# Designing a minibinder against a bacterial PIN-family toxin

The target is a bacterial PIN-family toxin component of a toxin-antitoxin system.

Target sequence: MRVFFDSNVLLSAALWPHGATAACYRSAVAHEHVIVVSDYVLDEVRRVSERKFPARVGVIEQFLVAMRDFTVQVGTPTKATSEESAVRDEADRPVLRGAKAAGCDFLVTGDRDLLEADIRSPSVLTPAEYVSRYSTD

Starting minibinder: QTEKEKALKRALMMSAHIQMPQLAFDNDGDPEKLEESLRNYLRDVLRNDKDFSSRYSDEEIDEYVEEMMRLI

Predicted structure:
């Protein structure tokens, strides 16, 4: 299984070790799922960290460095697809595009625009839905 | 259930590694406070795992945590 994590899932896992998004990491590793992130998502993590969590930029950068050995980093195609027009927020379309180009089975996100879009593949799940499906219990 | 326990241990060791920066930040980089925070983190995850906590006592969980701390 290939699982794509969006920027907010990465940020939340980095900043809240006891939260639901950190549990996604544990579930993915326990089931030997390949965690995929894109250059677009990583750039978003860095921009949001500087804007919203300036005191924790160093923490977030150290997290991203530590994660490098446990994730597959992929590029984002520049050419939009017709499928991504189902996503209302244009800023979210490169997230979906990267996940599809990487052949991901799941896109894990809390973003309502991605969750509400009528997308056949990847399957778009909340962190709680992913953990529930791939519980360690 | 050895395979489930191996999978959980692998996930916890990786999670502790990648979440070390935030735990250190919360403890102002104090090594003794960080060590205690890591123990509490691992203990909490194991105690909240329904399968593991149903099979092992709190004392056995503490022994597991100490073993993992030696590997970190």
């Amino acid at each position: 299984m290939r699982v794509f994590f969006d920027s907010n899932v990465l940020l939340s896992a980095a900043l809240w070790p006891h939260g639901a998004t950190a549990a996604c990491y544990r579930s993915a590793v326990a089931h030997e799922h390949v965690i995929v992130v894109s250059d677009y998502v990583l750039d978003e993590v860095r921009r949001v960290s500087e804007r919203k969590f300036p005191a924790r930029v160093g923490v977030i950068e150290q997290f991203l460095v530590a994660m490098r050995d446990f994730t597959v980093q992929v590029g984002t195609p520049t050419k939009a697809t017709s499928e991504e027009s189902a996503v209302r927020d244009e800023a979210d379309r490169p997230v979906l595009r990267g996940a599809k180009a990487a052949g991901c089975d799941f896109l894990v996100t809390g973003d309502r625009d991605l969750l509400e879009a009528d997308i056949r593949s990847p399957s778009v799940l909340t962190p709680a839905e992913y953990v529930s499906r791939y519980s360690t219990d | 259930q050895t395979e489930k326990e191996k999978a959980l241990k692998r996930a916890l060791m990786m999670s502790a590694h990648i979440q070390m920066p935030q735990l250190a930040f919360d403890n102002d980089g104090d090594p003794e406070k960080l060590e205690e925070s890591l123990r509490n983190y691992l203990r909490d995850v194991l105690r909240n795992d329904k399968d593991f906590s149903s099979r092992y006592s709190d004392e056995e969980i503490d022994e597991y945590v100490e073993e993992m701390m030696r590997l970190i």

Every structure here is a computer prediction, and every outcome is calculated from the modelled interface rather than measured.

1. We begin with S15Q, in the binder's first helix, where the small serine rests against the target's R26. The variant comes out far behind the starting design in the prediction, and the model cannot place it on the target with confidence. We have no new contacts to read, but a plausible explanation is that glutamine needs more room than this spot offers.

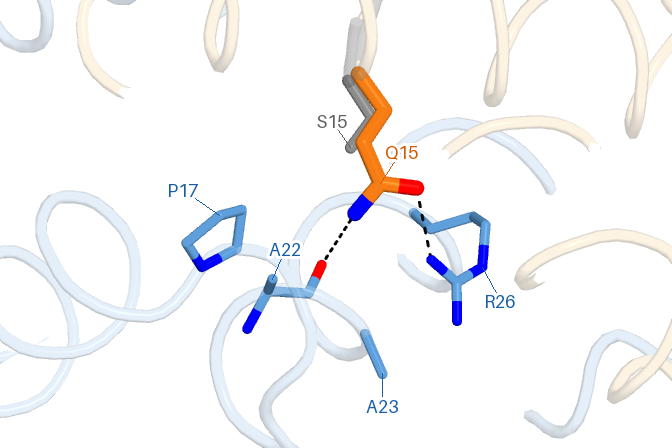
The binder's S15Q near target P17, A22, A23 and R26, with the old side chain in gray, the new one in orange and target residues in blue. Throughout, dashed lines are the polar contacts of just the one model drawn; the discussion ignores those that don't recur across predictions.

2. Q19F lies one turn along the same helix. The glutamine hydrogen-bonds to the backbone of target A13 and leans on target P17. With this change the modelled interaction gets much stronger. The phenylalanine gives up the hydrogen bond but stays against A13 and P17, and also reaches the target's A22, Y25 and F63. That is a largely nonpolar pocket, and an aromatic ring probably fills it better than an amide does. This variant becomes the parent, the design on which further changes are made.

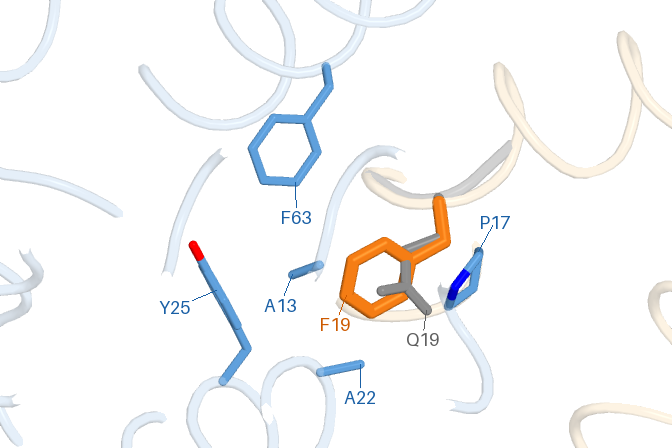
Q19F among the target's A13, P17, A22, Y25 and F63.

3. Next door we try I18V. The binder's isoleucine sits in a hydrophobic patch formed by target Y25, F63, A66, M67 and F70. The variant falls behind the parent in the prediction. Valine touches the same residues, but it is a carbon shorter and likely fills the space less snugly. Elsewhere, binder M14 loses touch with target Y25, and binder Q22 loses its hydrogen bond to target R56. We keep isoleucine.

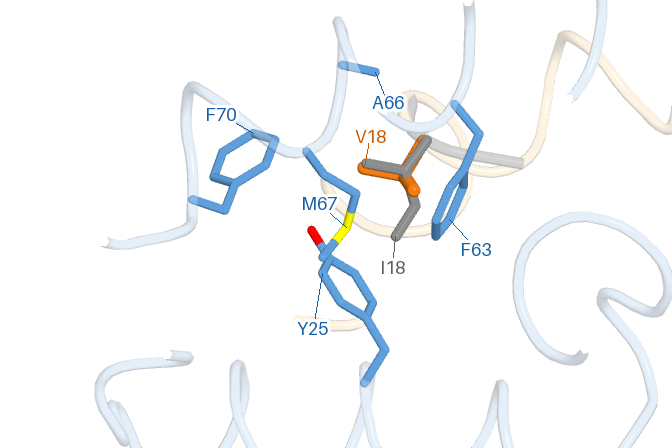
I18V beside target Y25, F63, A66, M67 and F70.

4. Now consider Q22M, also in the first helix. This glutamine lies against the target's L15, P17 and V59 and hydrogen-bonds to its R56. The modelled interaction gets stronger. Methionine keeps the nonpolar neighbors and drops the hydrogen bond, which suggests that matching the greasy surface is worth more than the polar link. Other contacts shift too: binder L23 meets target P17, and binder D44 gains a hydrogen bond to target H18, while binder Y41 loses one to the backbone of target P17. M22 joins F19 in the parent.

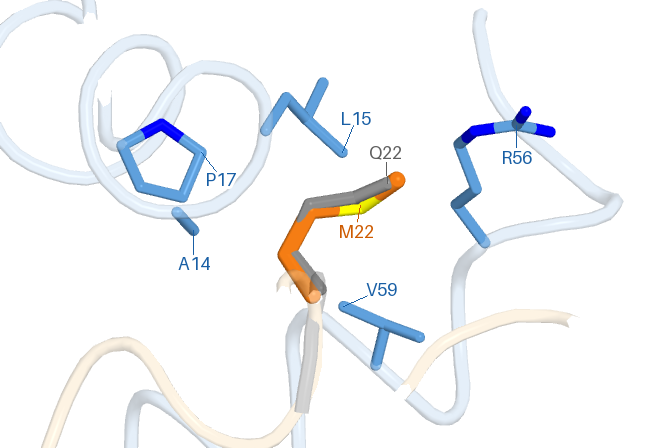
Q22M with target A14, L15, P17, R56 and V59.

5. D51M takes us to the binder's third helix, where the aspartate touches D137 at the end of the target chain. In the prediction, variant and parent are about level. Methionine makes the same contact, so removing this negative charge brings no evident benefit. The parent keeps D51.

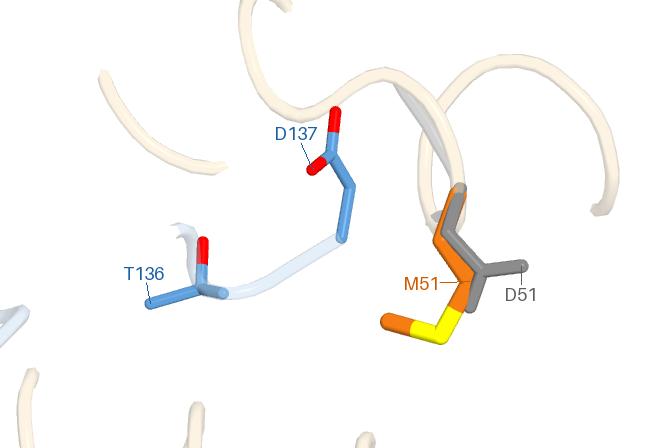
D51M near the target's T136 and D137.

6. In the second helix we have Y41Q. The tyrosine lies against target P17 and H18 and hydrogen-bonds to target R26. Here the modelled interaction gets much weaker. Glutamine still touches H18 and finds a hydrogen bond to the backbone of P17, but the link to R26 is gone, as are binder D44's contacts with target H18. A new salt bridge between binder R10 and target E32 does not make up the difference. Tyrosine seems to suit this site by offering both a flat ring and a well-placed hydroxyl, and it stays.

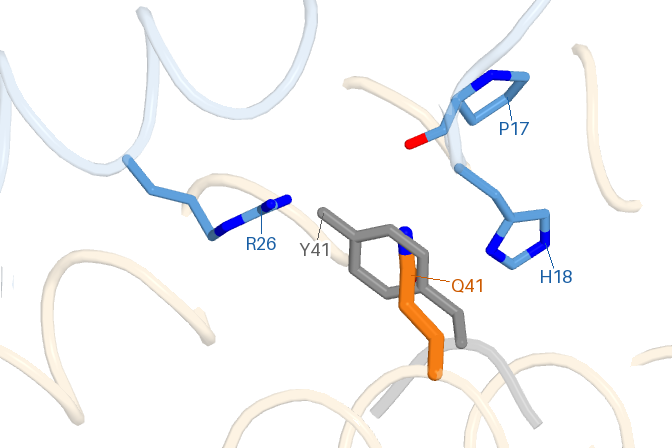
Y41Q alongside target P17, H18 and R26.

7. I18K returns us to the binder isoleucine surrounded by target Y25, F63, A66, M67 and F70. The prediction puts this variant far behind, with no reliable bound arrangement. Lysine would bring a charge into a hydrophobic patch with no acidic partner, and the cost of stripping water from that charge is the likely problem. The parent is unchanged.

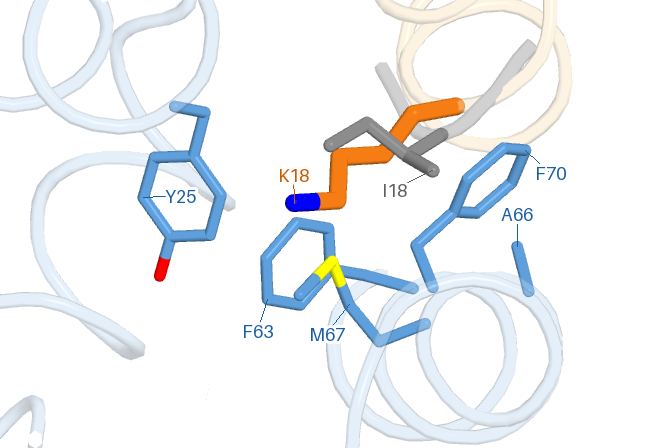
I18K laid onto the parent's pose, with target Y25, F63, A66, M67 and F70.

8. E59K reverses a charge in the binder's fourth helix, at a glutamate that has no consistent contact with the target. The modelled interaction stays about the same. Lysine finds no steady partner either, as we might expect for a position away from the interface. We stay with E59.

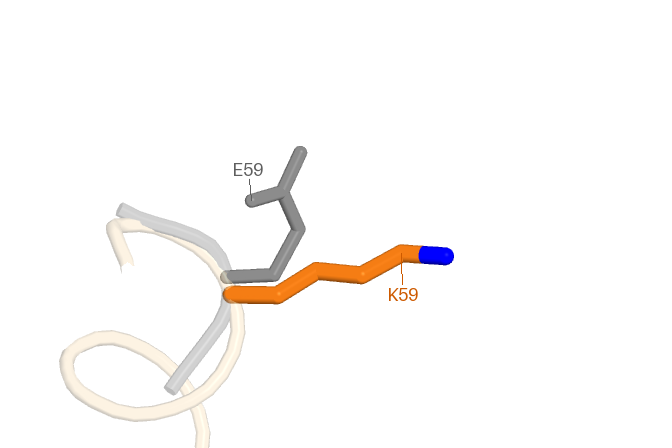
E59K, with no target residue close enough to be drawn.

9. With Y41W we revisit the binder tyrosine that touches target P17 and H18 and hydrogen-bonds to target R26. This variant lands far behind the parent in the prediction, and its position on the target is uncertain. Tryptophan is aromatic, but it is bulkier and lacks the hydroxyl. Taken together with the glutamine result, this suggests that the site depends on tyrosine's particular shape and hydrogen bonding. Y41 remains.

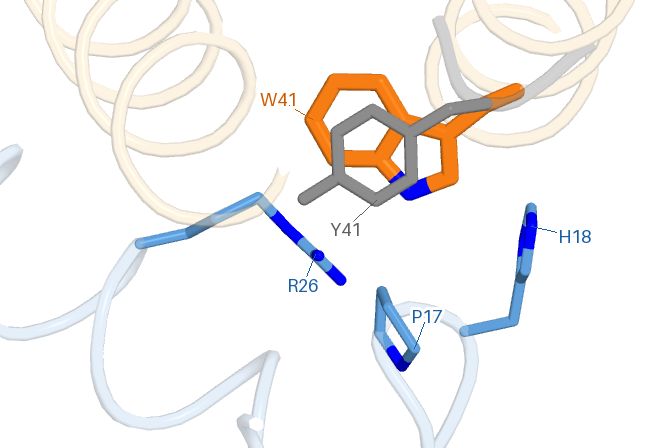
Y41W near the target's P17, H18 and R26.

10. A7E sits early in the first helix, where the binder's alanine meets the target's A30. The modelled interaction becomes much weaker, and no dependable docking emerges. Where two alanines meet, the backbones come close, so a long, charged glutamate probably has trouble fitting. Target E32 is in the same region and might add repulsion. We leave the alanine in place.

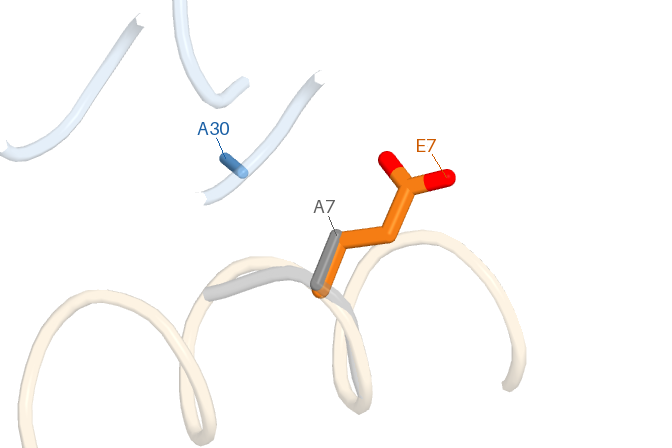
A7E opposite target A30.

11. L12E changes a first-helix leucine that only grazes target R26. The variant comes out far behind in the prediction, and the model fails to settle on a complex. So faint a contact does not explain the result. Perhaps the leucine supports the binder's own fold; in any case, putting an acid near an arginine does not guarantee a useful salt bridge. The parent keeps L12.

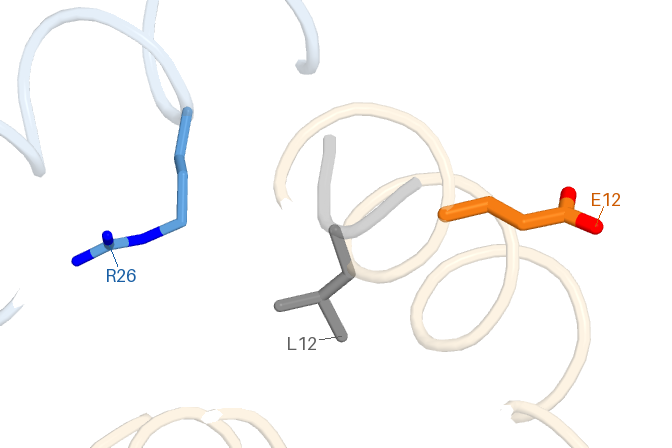
L12E laid onto the parent's pose, near target R26.

12. Next is L23Q, at a first-helix leucine that rests on target P17. The result is a much weaker modelled interaction. Glutamine only brushes the target's P17 and H18, and the neighbors loosen as well: binder F19 loses target Y25, binder P21 loses target V59, and binder M22 loses target P17. Binder D26 gains a salt bridge to target R56, but that is not enough. The leucine appears to help seat this whole stretch of helix, and we retain it.

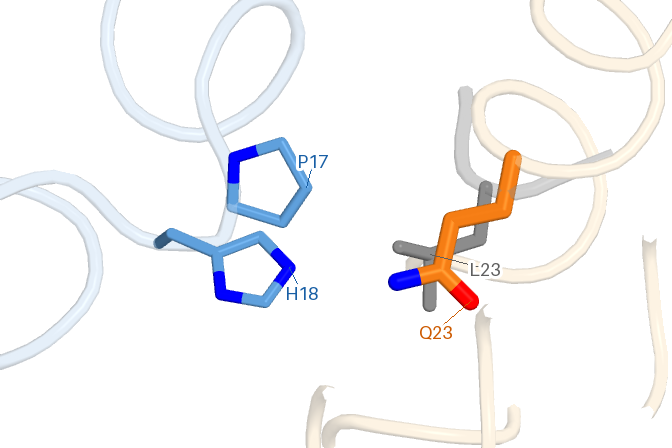
L23Q beside target P17 and H18.

13. A7G removes the methyl group with which the binder's alanine touches target A30. The prediction finds little to choose between variant and parent. Glycine hardly reaches A30, and binder S15, P21 and L23 each let go of a target neighbor, without a clear penalty. Alongside A7E, this suggests that staying small matters more here than the methyl contact itself. The parent still has A7.

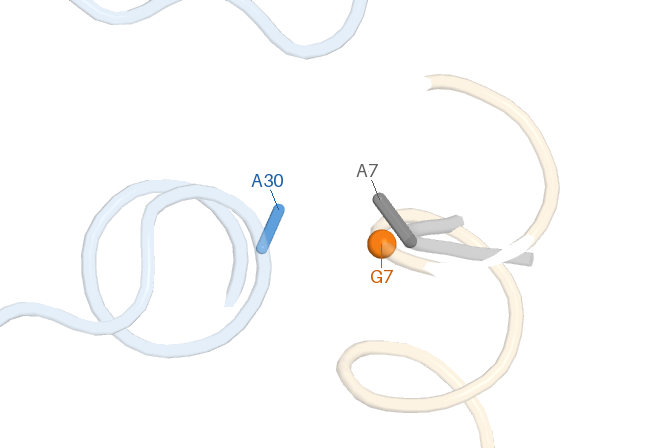
A7G across from the target's A30.

14. P21K replaces a proline in the first helix that nestles against target V59 and Q62. In the prediction this variant trails far behind, and we get no trustworthy placement on the target. Proline is compact and constrains the backbone, so it may shape the helix to follow the target's surface. A long, charged lysine could upset that shape or crowd the contact, and this change cannot tell us which. Proline stays.

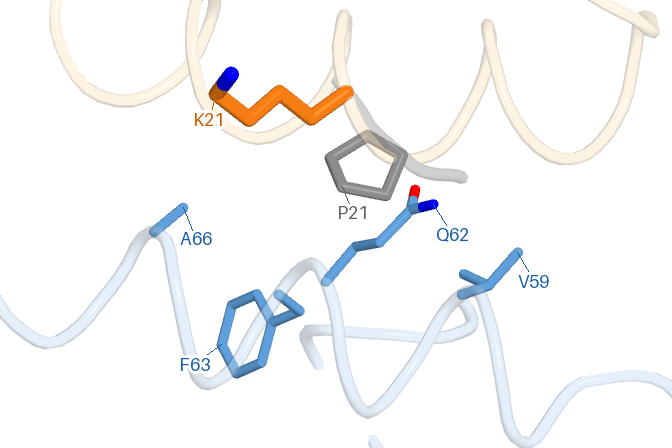
P21K laid onto the parent's pose, with target V59, Q62, F63 and A66.

15. K50R is in the third helix, where the binder's lysine touches target D137 and forms a backbone hydrogen bond with it. The modelled interaction is essentially unchanged. Arginine preserves both contacts and the positive charge, and a bond made through the backbone should depend little on the side chain. We carry on with K50.

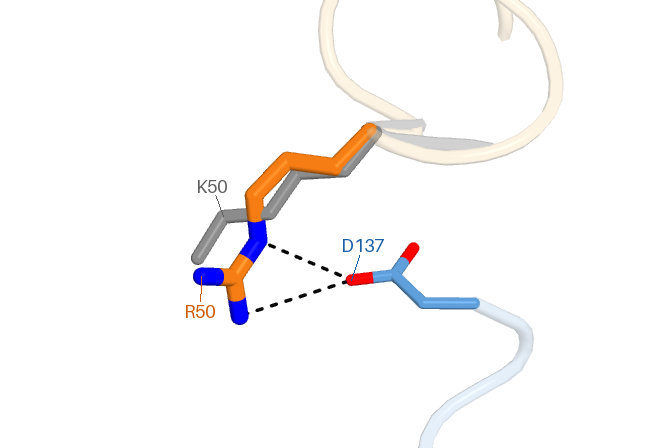
K50R next to target D137.

16. D49N lies in the loop just before that helix. The binder's aspartate hydrogen-bonds to target T136, but also sits close to the negative charge of target D137. This variant comes out ahead in the prediction. Asparagine hydrogen-bonds to the backbone of T136, and the like-charge pairing is gone. Keeping the shape and hydrogen-bonding ability while removing the repulsion is the likely advantage. N49 goes into the parent, alongside F19 and M22.

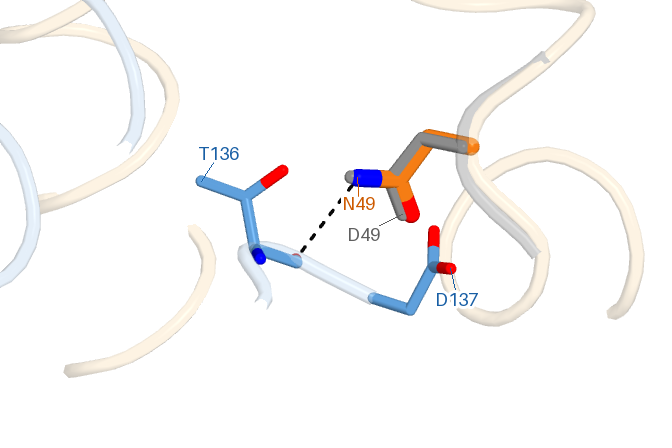
D49N with the target's T136 and D137.

17. S15A changes the first-helix serine, which in the present parent makes only glancing contact with target R26. The variant and the parent are roughly tied in the prediction. Alanine sits more fully against R26, and binder R10 gains a hydrogen bond to the backbone of target V29, yet there is no clear net gain. Together with S15Q, this points to a position that needs a small side chain but can do without a hydroxyl. We keep serine.

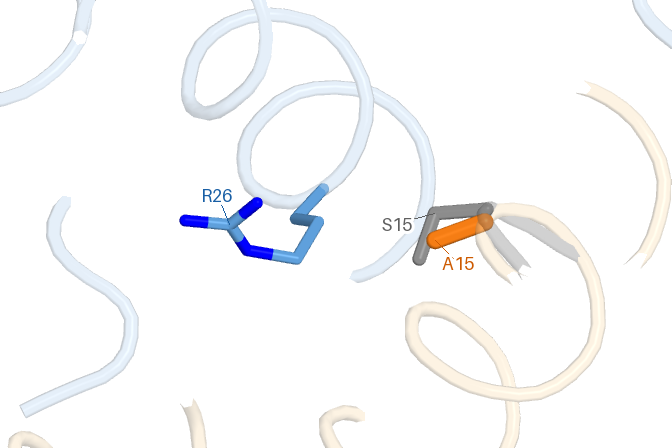
S15A against target R26.

18. We try I18V again, now in a parent that carries M22 and N49. The binder's isoleucine still contacts target Y25, F63, A66, M67 and F70. The modelled interaction gets weaker. This time valine loses A66 while keeping the others. Seeing the same outcome in two backgrounds supports the idea that the patch needs isoleucine's extra bulk, so I18 stays.

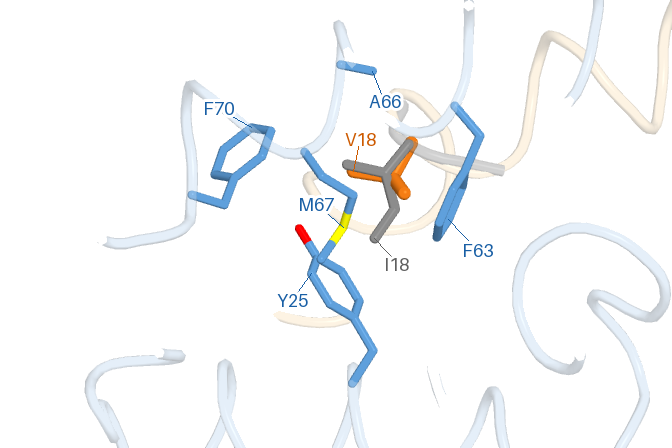
I18V among target Y25, F63, A66, M67 and F70.

19. H17K alters a first-helix histidine that leans on the target's F70. The prediction shows no real difference from the parent. Lysine only skims target A66 and F70, so the histidine contact seems to contribute little. Unlike at neighboring binder position 18, a charge is tolerated here, probably because it can point toward water at the rim of the patch. The parent keeps H17.

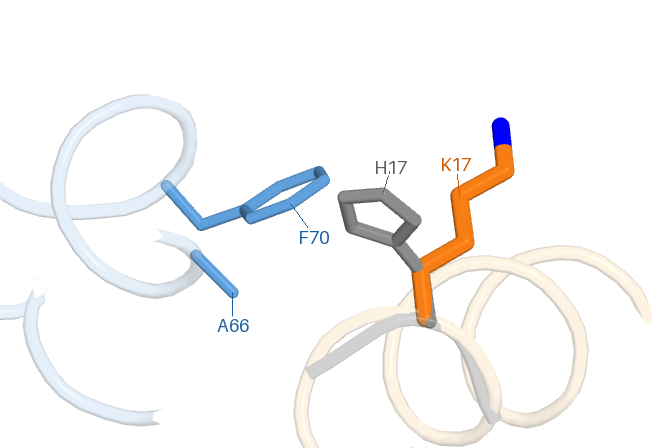
H17K near target A66 and F70.

The best design overall carries Q19F, Q22M and D49N. It comes out far ahead of the starting design in the prediction, and its interface is modelled with confidence.

Final sequence: QTEKEKALKRALMMSAHIFMPMLAFDNDGDPEKLEESLRNYLRDVLRNNKDFSSRYSDEEIDEYVEEMMRLI

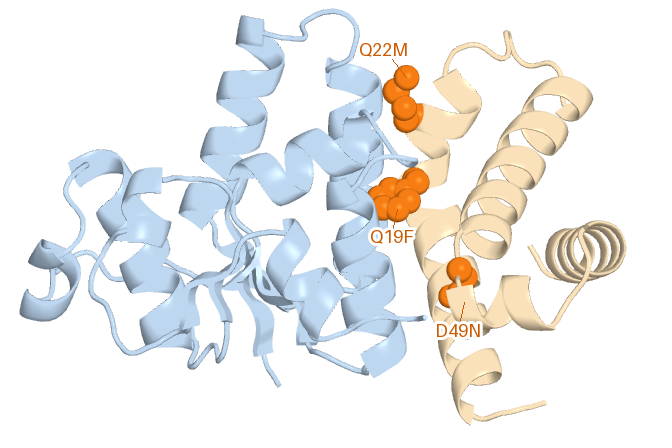
The whole final complex, with the target in pale blue, the binder in pale orange and the side chains that differ from the start as orange spheres.

So what does this target want from a binder? Above all, the predictions favor a well-fitted hydrophobic face on the binder's first helix. That means isoleucine at 18 against target Y25, F63, A66, M67 and F70, and phenylalanine at 19 in the pocket between target A13, P17, A22, Y25 and F63. It also means methionine at 22 against target L15, P17 and V59, with leucine at 23 covering target P17. At binder positions 19 and 22, nonpolar contact is favored even at the price of a hydrogen bond.

Around that core, the predictions favor small residues at binder positions 7 and 15, proline at 21 and leucine at 12, although the role of that leucine is unclear. They prefer tyrosine at binder position 41, spanning target P17, H18 and R26, and a neutral hydrogen-bonding residue at 49, near target T136 and D137. Binder positions 17, 50, 51 and 59 each tolerate the replacement tried. What they advise against is shrinking or charging the binder's position 18, making 23 polar, crowding 7 or 15, putting a charge at 12 or 21, exchanging Y41 for glutamine or tryptophan, and leaving an acid at 49 beside the target's D137.